Substitutions in a nanobody against a sigma 54 modulation protein

The starting design was a 123-residue nanobody, modelled with its framework against a helix of the target and its CDR3 loop alongside a neighboring strand. The target was the sigma 54 modulation protein / S30EA ribosomal protein from Micromonosporaceae, or possibly one domain of it.

Target sequence: MTRMEQVISPQVHTHGEVEPGATAYAVGKLEAALHHAPAPVLRSSLTLDSSAPGDRVDANVNVNGVNLHVHAVGETLQEATDLMQERLRSRLRRIRRRPQQGPPAPPLGTDDHAALP

Starting nanobody: QVQLQESGGGLVQAGGSLRLSCTTSGFTSSIRIYSWFRQAPGEEREFVGAIERETGSTDYADSVKGRFTISRDNAKNTFYLQMNSLKTEDTAVYYCAAAVLIDRRGRLFRFYWGQGTQVTVSS

In silico complex, binder last:
């Protein structure tokens, strides 16, 4: 993919004092993870929060009708972003796995076992 | 809406320098953050650096710190990436991007992307 397909994507919310590099870094990491999504990404958003102890990043993504939410906390927004990306990649790999003929809604939600390949 | 167009890419020998430009147009007064990214073949797009439009405050990826410098000319709606001491590892398509403020409280941004320009560093 040589260019972002959409003129506007994703939306980024910030709370507290967020450095300009942190916002751009988080968008880049999110887009990199979504590049490998197993189905079309219909929407995405980030929330970067440095207003309380522990920097936090939340990603909310809809992949072909499946809503995913992952988050991470770090000493910096860049660290939290890296951890969020790992968790998002793990969730995306689980969507790729063919579900059993049973229910598709795992109750574990935010699995933090986001191992990078 | 904001449109971005990169220019200045090309072939350069290792150790050399290159300057990329990104011209912005449209509703440019709401831009708050200019940024550069790059993507090497087979790799993920990675953050290179950013500059806050109003203050000039900068931030860089560790891999380029000390070698790359971002600057802007607000009167021309243009920002730049000066790349010095280039290495073959810097070979990539370079993208510019802009974060545009879309709410009155200053907390919600949308990113707009350029088309990309190829930079090739030969040994």

All structures and effects on binding described here came from computation, not experiment. Residues are numbered sequentially along each chain, without antibody conventions, and substitutions always belong to the nanobody.

In the framework, F37 lay against target A24 and G28, and F47 covered target G21, A24 and Y25, while E44 touched target A32 and formed a salt bridge with target R89. Near the start of the helix, I33 of CDR1 met target P20 and T23. In CDR2, E52 also met that proline, and D59 sat by target G21, close to the like charge of target E19.

In CDR3, R107 and F109 made backbone hydrogen bonds with target T14 and V12, respectively. Between them, L108 rested on target Q11 and H13, and further along F111 reached target T23, A24 and V27. This design was the first incumbent, meaning the best so far, from which each mutant was made and against which it was compared.

1. R107W + F111W ranked far worse than the incumbent. R107 had held target T14 through its backbone, and F111 had lain on the helix. With bulky indoles at both positions, the mutant could not be placed reliably, and neither substitution could be blamed separately.

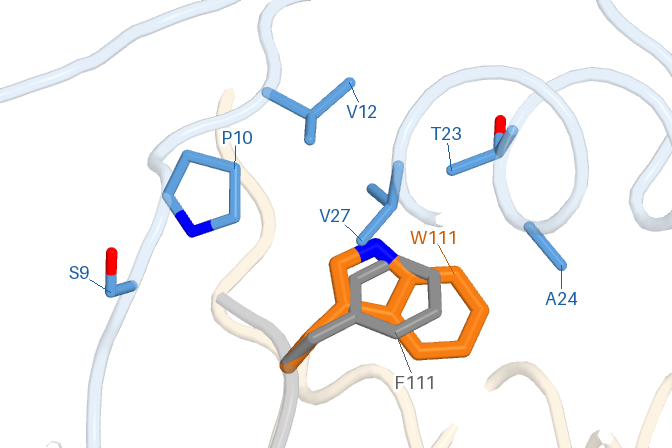
F111W laid onto the incumbent's pose, with the old side chain gray, the new one orange, and target residues including T23, A24 and V27 blue. Dashes in these pictures mark polar contacts in a single prediction; the text counts only contacts that most of the models share.

2. L108N + F111R was strongly disfavored by the calculation. Hydrophobic side chains on the target's strand and helix both became polar, and no dependable binding geometry emerged. A charge beside target A24 and V27 would plausibly be costly, although losing the leucine on target Q11 and H13 may also have mattered.

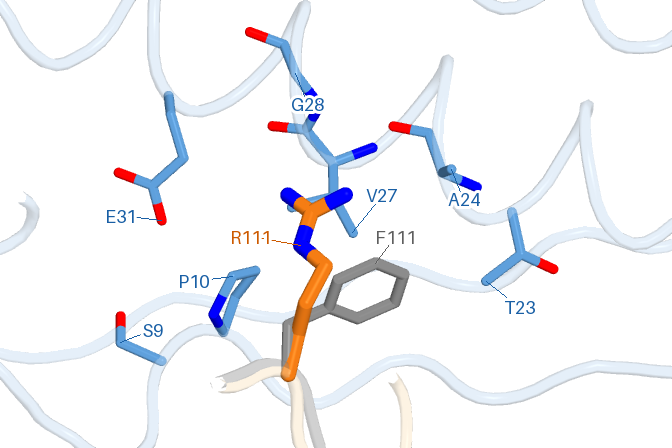
F111R overlaid on the incumbent's pose, near target T23, A24, V27, G28 and E31.

3. F111S was predicted to bind much more weakly. The phenyl ring had covered target T23, A24 and V27, and with serine the model found no convincing complex. Because this substitution came alone, it suggested that a small polar side chain could not replace the ring on this largely nonpolar patch.

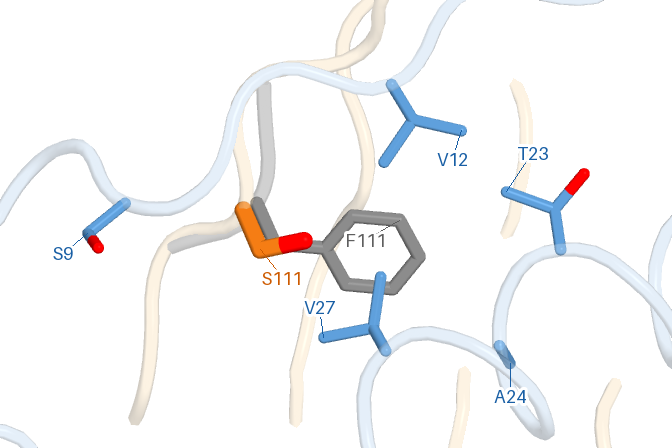
F111S on the incumbent's pose, with target S9, V12, T23, A24 and V27.

4. S57D, in CDR2, was computed to be highly unfavorable. The serine had only grazed target P20, yet the mutant's placement became uncertain. Another carboxylate near the nanobody's E52 and D59 might have strained the loop, but the contacts alone did not explain the loss.

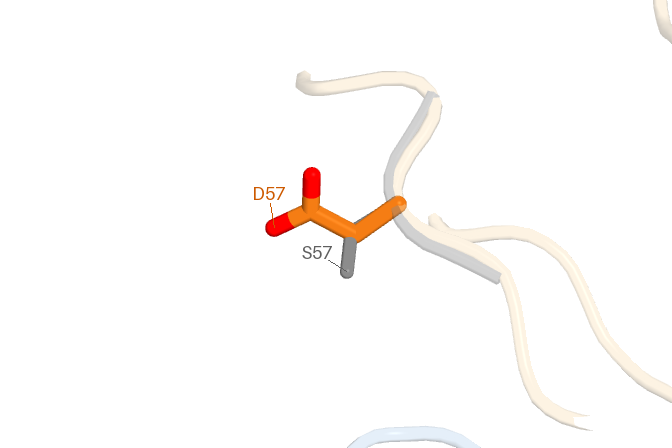
S57D on the incumbent's pose, with no target residue close enough to be drawn.

5. The calculation heavily disfavored E52W + D59N. E52 had rested on target P20, and D59 on target G21. Asparagine should have eased any repulsion from target E19, but it arrived with a much larger residue at 52, and the pair yielded no trustworthy structure. Their separate effects remained unknown.

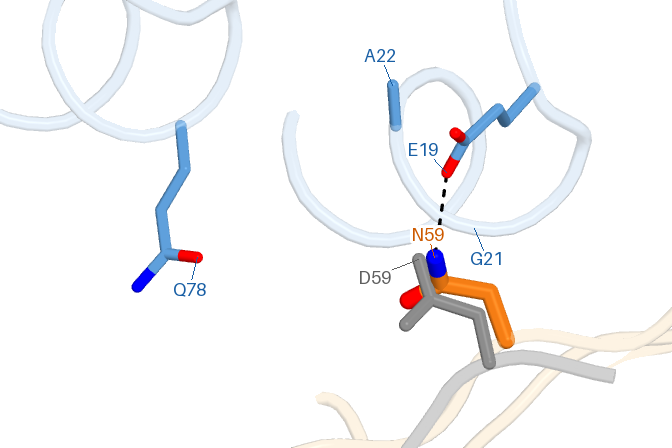
D59N beside target E19, G21, A22 and Q78.

6. R110W ranked far below the incumbent. The arginine had merely brushed target S9, P10 and Q11, and the tryptophan mutant had no well-defined position on the target. A rigid aromatic group may have been a poor match for this mostly polar stretch.

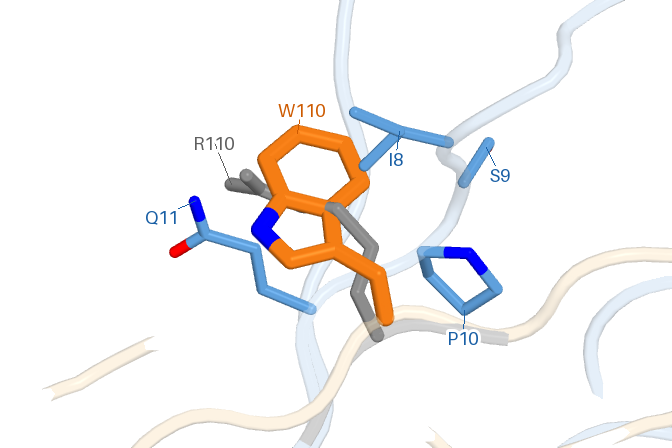
R110W laid onto the incumbent's pose, alongside target I8, S9, P10 and Q11.

7. R110S was predicted to bind far more weakly. Here the light contact with target S9 through Q11 again gave way to an unresolved complex. Since both a large and a small neutral residue had failed, removing the positive charge was evidently not enough to help.

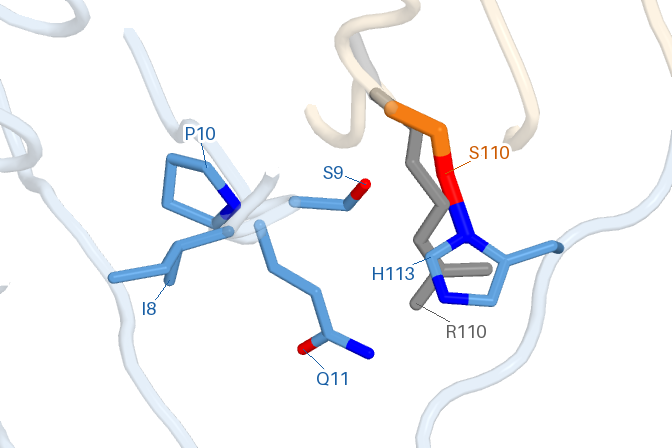
R110S with target I8, S9, P10 and Q11.

8. Y112S was computed to be very unfavorable. The tyrosine had made no persistent contact with the target, so lost contacts could not explain why the mutant lacked a reliable fit. Its ring may have supported the shape of CDR3 from within the nanobody. The starting design remained the incumbent.

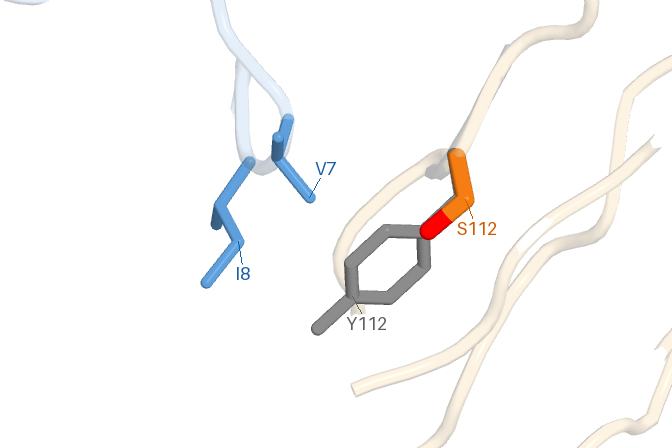
Y112S on the incumbent's pose, near target V7 and I8.

9. R110E was favored by the calculation and became the incumbent. The glutamate itself only skimmed target P10 and Q11, much as arginine had. The gains lay elsewhere: nanobody F111 formed a backbone hydrogen bond with target P10, and framework R45 settled against target E31. A fairly long polar side chain without positive charge may have let CDR3 pair further along the target.

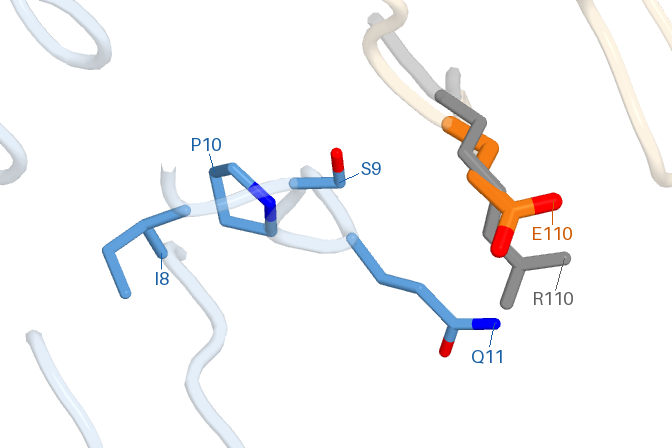
R110E beside target I8, S9, P10 and Q11.

10. F109L ranked worse than the new incumbent. The backbone bond to target V12 survived, but leucine gave up the ring's contact with target T14, and nanobody R45 left target E31. New contacts, from nanobody I102 and L108 to target Q11 and from F111 to target V12, apparently did not compensate. The side chain at 109 thus seemed to matter along with its backbone.

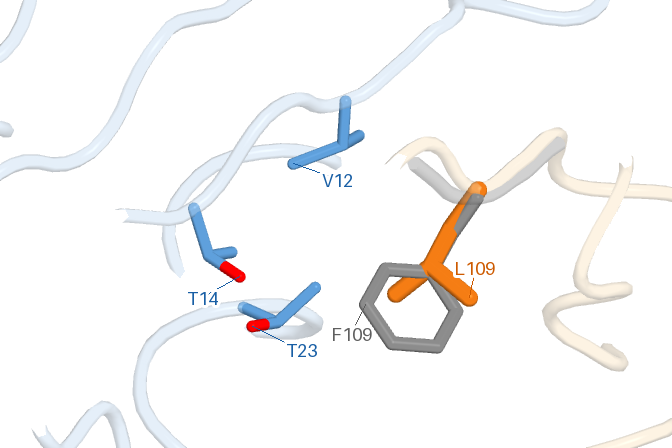
F109L among target V12, T14 and T23.

11. D59A + L108D was predicted to bind much more weakly. Alanine removed the like charge near target E19, but also the hydrogen bond that D59 made to the backbone of target G21. D108 kept leucine's contact with target H13 and added a hydrogen bond to it. Elsewhere, nanobody I102 met target Q11 and the R107 backbone gained a bond to target T14, while F109 lost its contact with that threonine and F111 its backbone bond to target P10. The losses apparently outweighed the gains, though neither substitution was isolated.

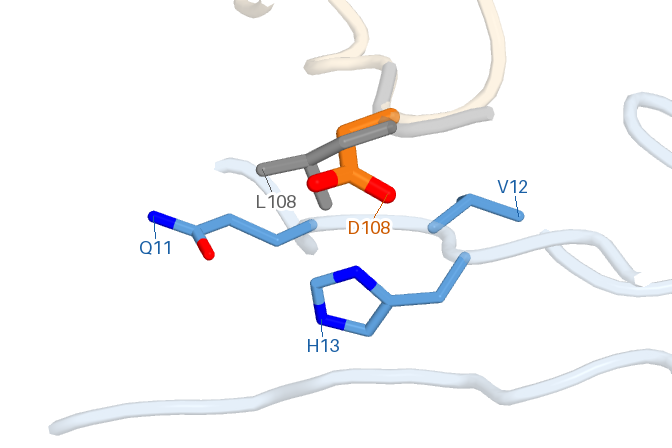
L108D with target Q11, V12 and H13.

12. D59E + L108F was computed to be strongly unfavorable. D59 had bonded to target G21 and L108 had leaned on target H13. Both side chains grew, and the resulting model was too uncertain to show new contacts or to indicate which change was responsible.

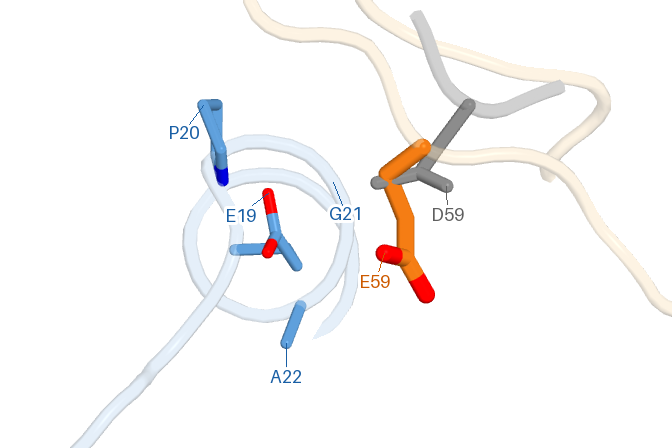
D59E near target E19, P20, G21 and A22.

13. I33L + F111W ranked far worse. I33 had touched target P20 and T23, while F111 covered target A24 and V27 and bonded through its backbone to target S9 and P10. No credible arrangement replaced these contacts. Reshaping both residues along the same helix may have spoiled the fit, but either substitution could have dominated.

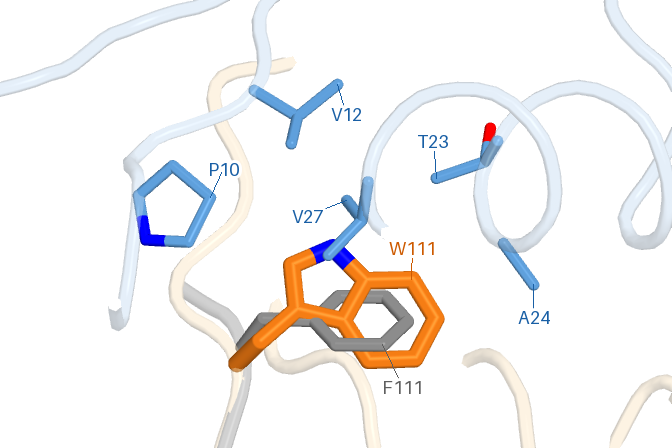
F111W overlaid on the incumbent's pose, with target P10, V12, T23, A24 and V27.

14. The calculation strongly disfavored F111I. Isoleucine preserved the hydrophobic character facing target A24 and V27, yet the mutant found no settled placement. Hydrophobicity alone therefore seemed insufficient: a shorter, beta-branched side chain probably lacked the reach and flat surface of the ring.

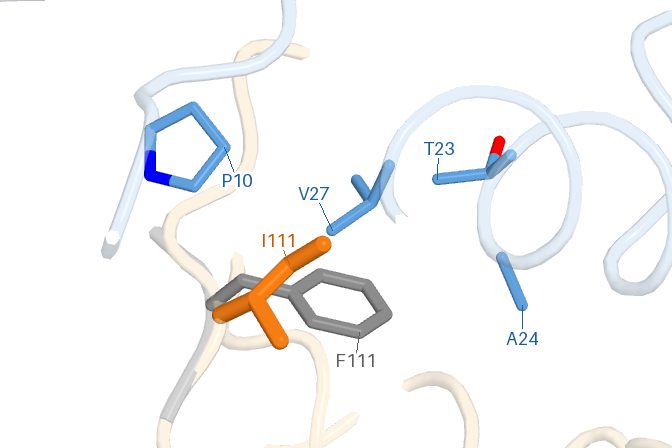
F111I on the incumbent's pose, facing target P10, T23, A24 and V27.

15. D59E + E110Q was predicted to bind more tightly, and both substitutions were carried forward. E59 behaved like the aspartate, bonding to the backbone of target G21 while staying near target E19. Q110 turned a glancing contact into hydrogen bonds with the backbone of target S9 and P10, although nanobody F111 lost its bond to that serine. An amide can donate hydrogen bonds to backbone carbonyls, which a carboxylate cannot. That offered a plausible reason, but the improvement belonged to the pair.

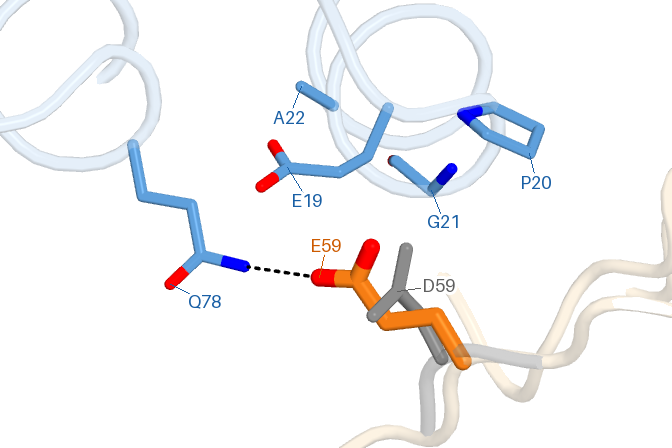
D59E with target E19, P20, G21, A22 and Q78.

16. R107L ranked about level with the incumbent, which was retained. Leucine made the same backbone hydrogen bond with target T14 as arginine had. The indifference to so large a chemical change suggested that this position worked mainly through its main chain.

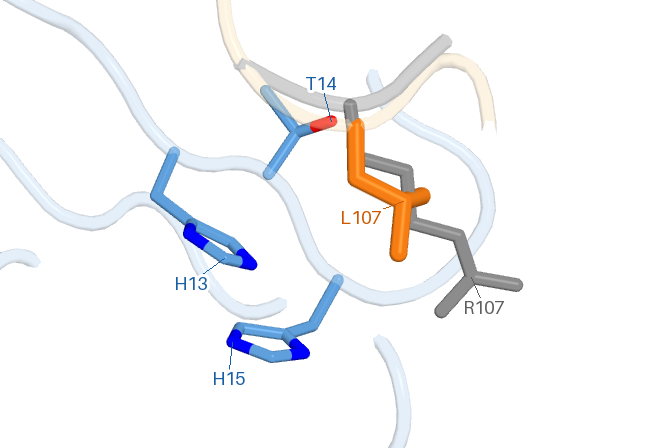
R107L alongside target H13, T14 and H15.

17. Q110M + F111M was computed to be very unfavorable. Methionine at 110 had no amide to offer target S9 and P10, and at 111 it put a flexible chain where a ring had met target P10, A24 and V27. Either loss could have mattered, and the complex was too poorly defined to distinguish them.

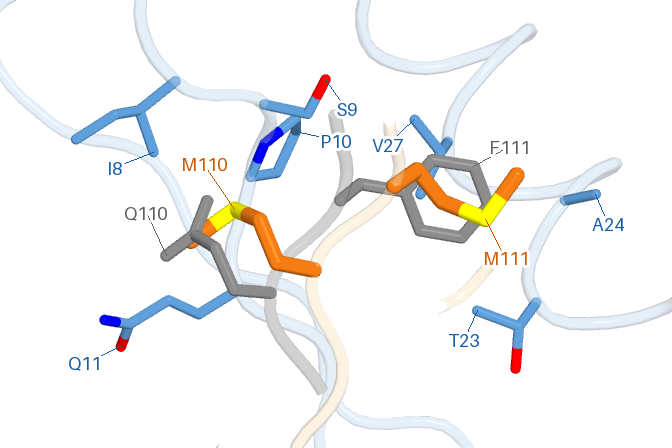
Q110M + F111M with target S9, P10, Q11, T23, A24 and V27.

18. E52D ranked better and became the incumbent. Aspartate rested on target P20 just as glutamate had, with the same charge and one methylene fewer. The shorter side chain may have fitted more comfortably at the start of the helix, but the contacts showed no difference that explained the gain.

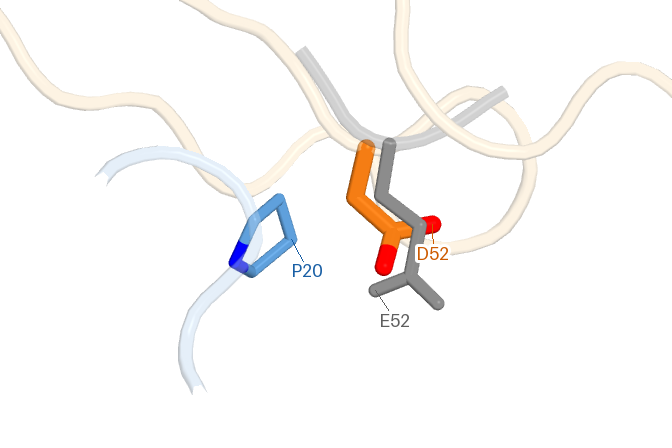
E52D beside target P20.

19. F111W left predicted binding essentially unchanged, so the incumbent kept phenylalanine. Tryptophan preserved the backbone bond to target P10 and the contacts with target A24 and V27, and spread onto target P10, V12 and T23. Nanobody Q110 also gained a hydrogen bond to target Q11, yet the broader interface brought no net benefit. The earlier losses involving F111W may therefore have reflected its companion substitutions or the different designs it was made in.

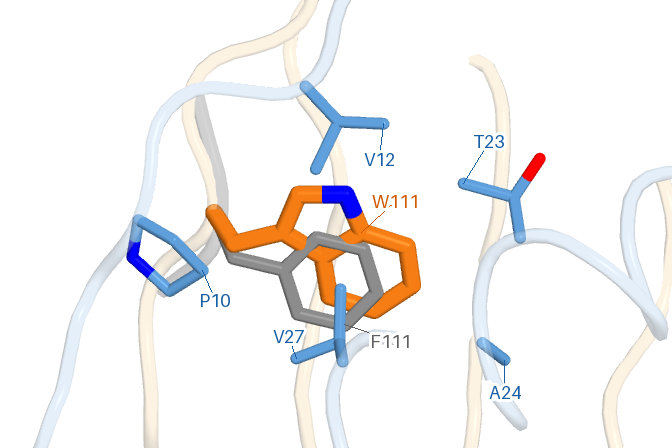
F111W among target P10, V12, T23, A24 and V27.

The best design overall was mutant 18, which carried E52D + D59E + R110Q and ranked far better than the start.

Final nanobody: QVQLQESGGGLVQAGGSLRLSCTTSGFTSSIRIYSWFRQAPGEEREFVGAIDRETGSTEYADSVKGRFTISRDNAKNTFYLQMNSLKTEDTAVYYCAAAVLIDRRGRLFQFYWGQGTQVTVSS

Its interface was predicted with confidence. The original framework contacts remained, joined by R45 on target E31 and by W113, which lay against target V7, V27 and E31 and hydrogen-bonded to the backbone of target I8.

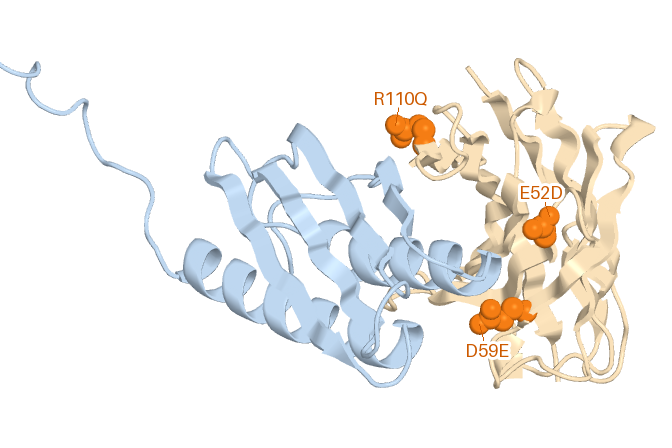
The whole final complex, with the target pale blue, the nanobody pale orange, and side chains that differ from the start as orange spheres.

Taken together, the predictions favored a binder that paired its backbone with target P10, V12 and T14 while covering the adjacent helix with hydrophobic side chains. Position 111 called for an aromatic ring, with phenylalanine sufficient and tryptophan tolerated in the final setting, and position 109 preferred phenylalanine to leucine. Position 107 accepted either arginine or leucine. Nanobody F37, F47 and the E44 salt bridge persisted but were never varied, and I33 and L108 were changed only in losing pairs, so their individual requirements stayed open.

At the edges, the calculation favored modest polar adjustments: aspartate at 52 against target P20, and glutamine at 110 bonding to the backbone of target S9 and P10, in combination with glutamate at 59 by target G21. The changes to avoid, on these predictions, were serine or isoleucine at 111, tryptophan or serine at 110, aspartate at 57 and serine at 112, the last two at positions that had seemed almost uninvolved in the interface.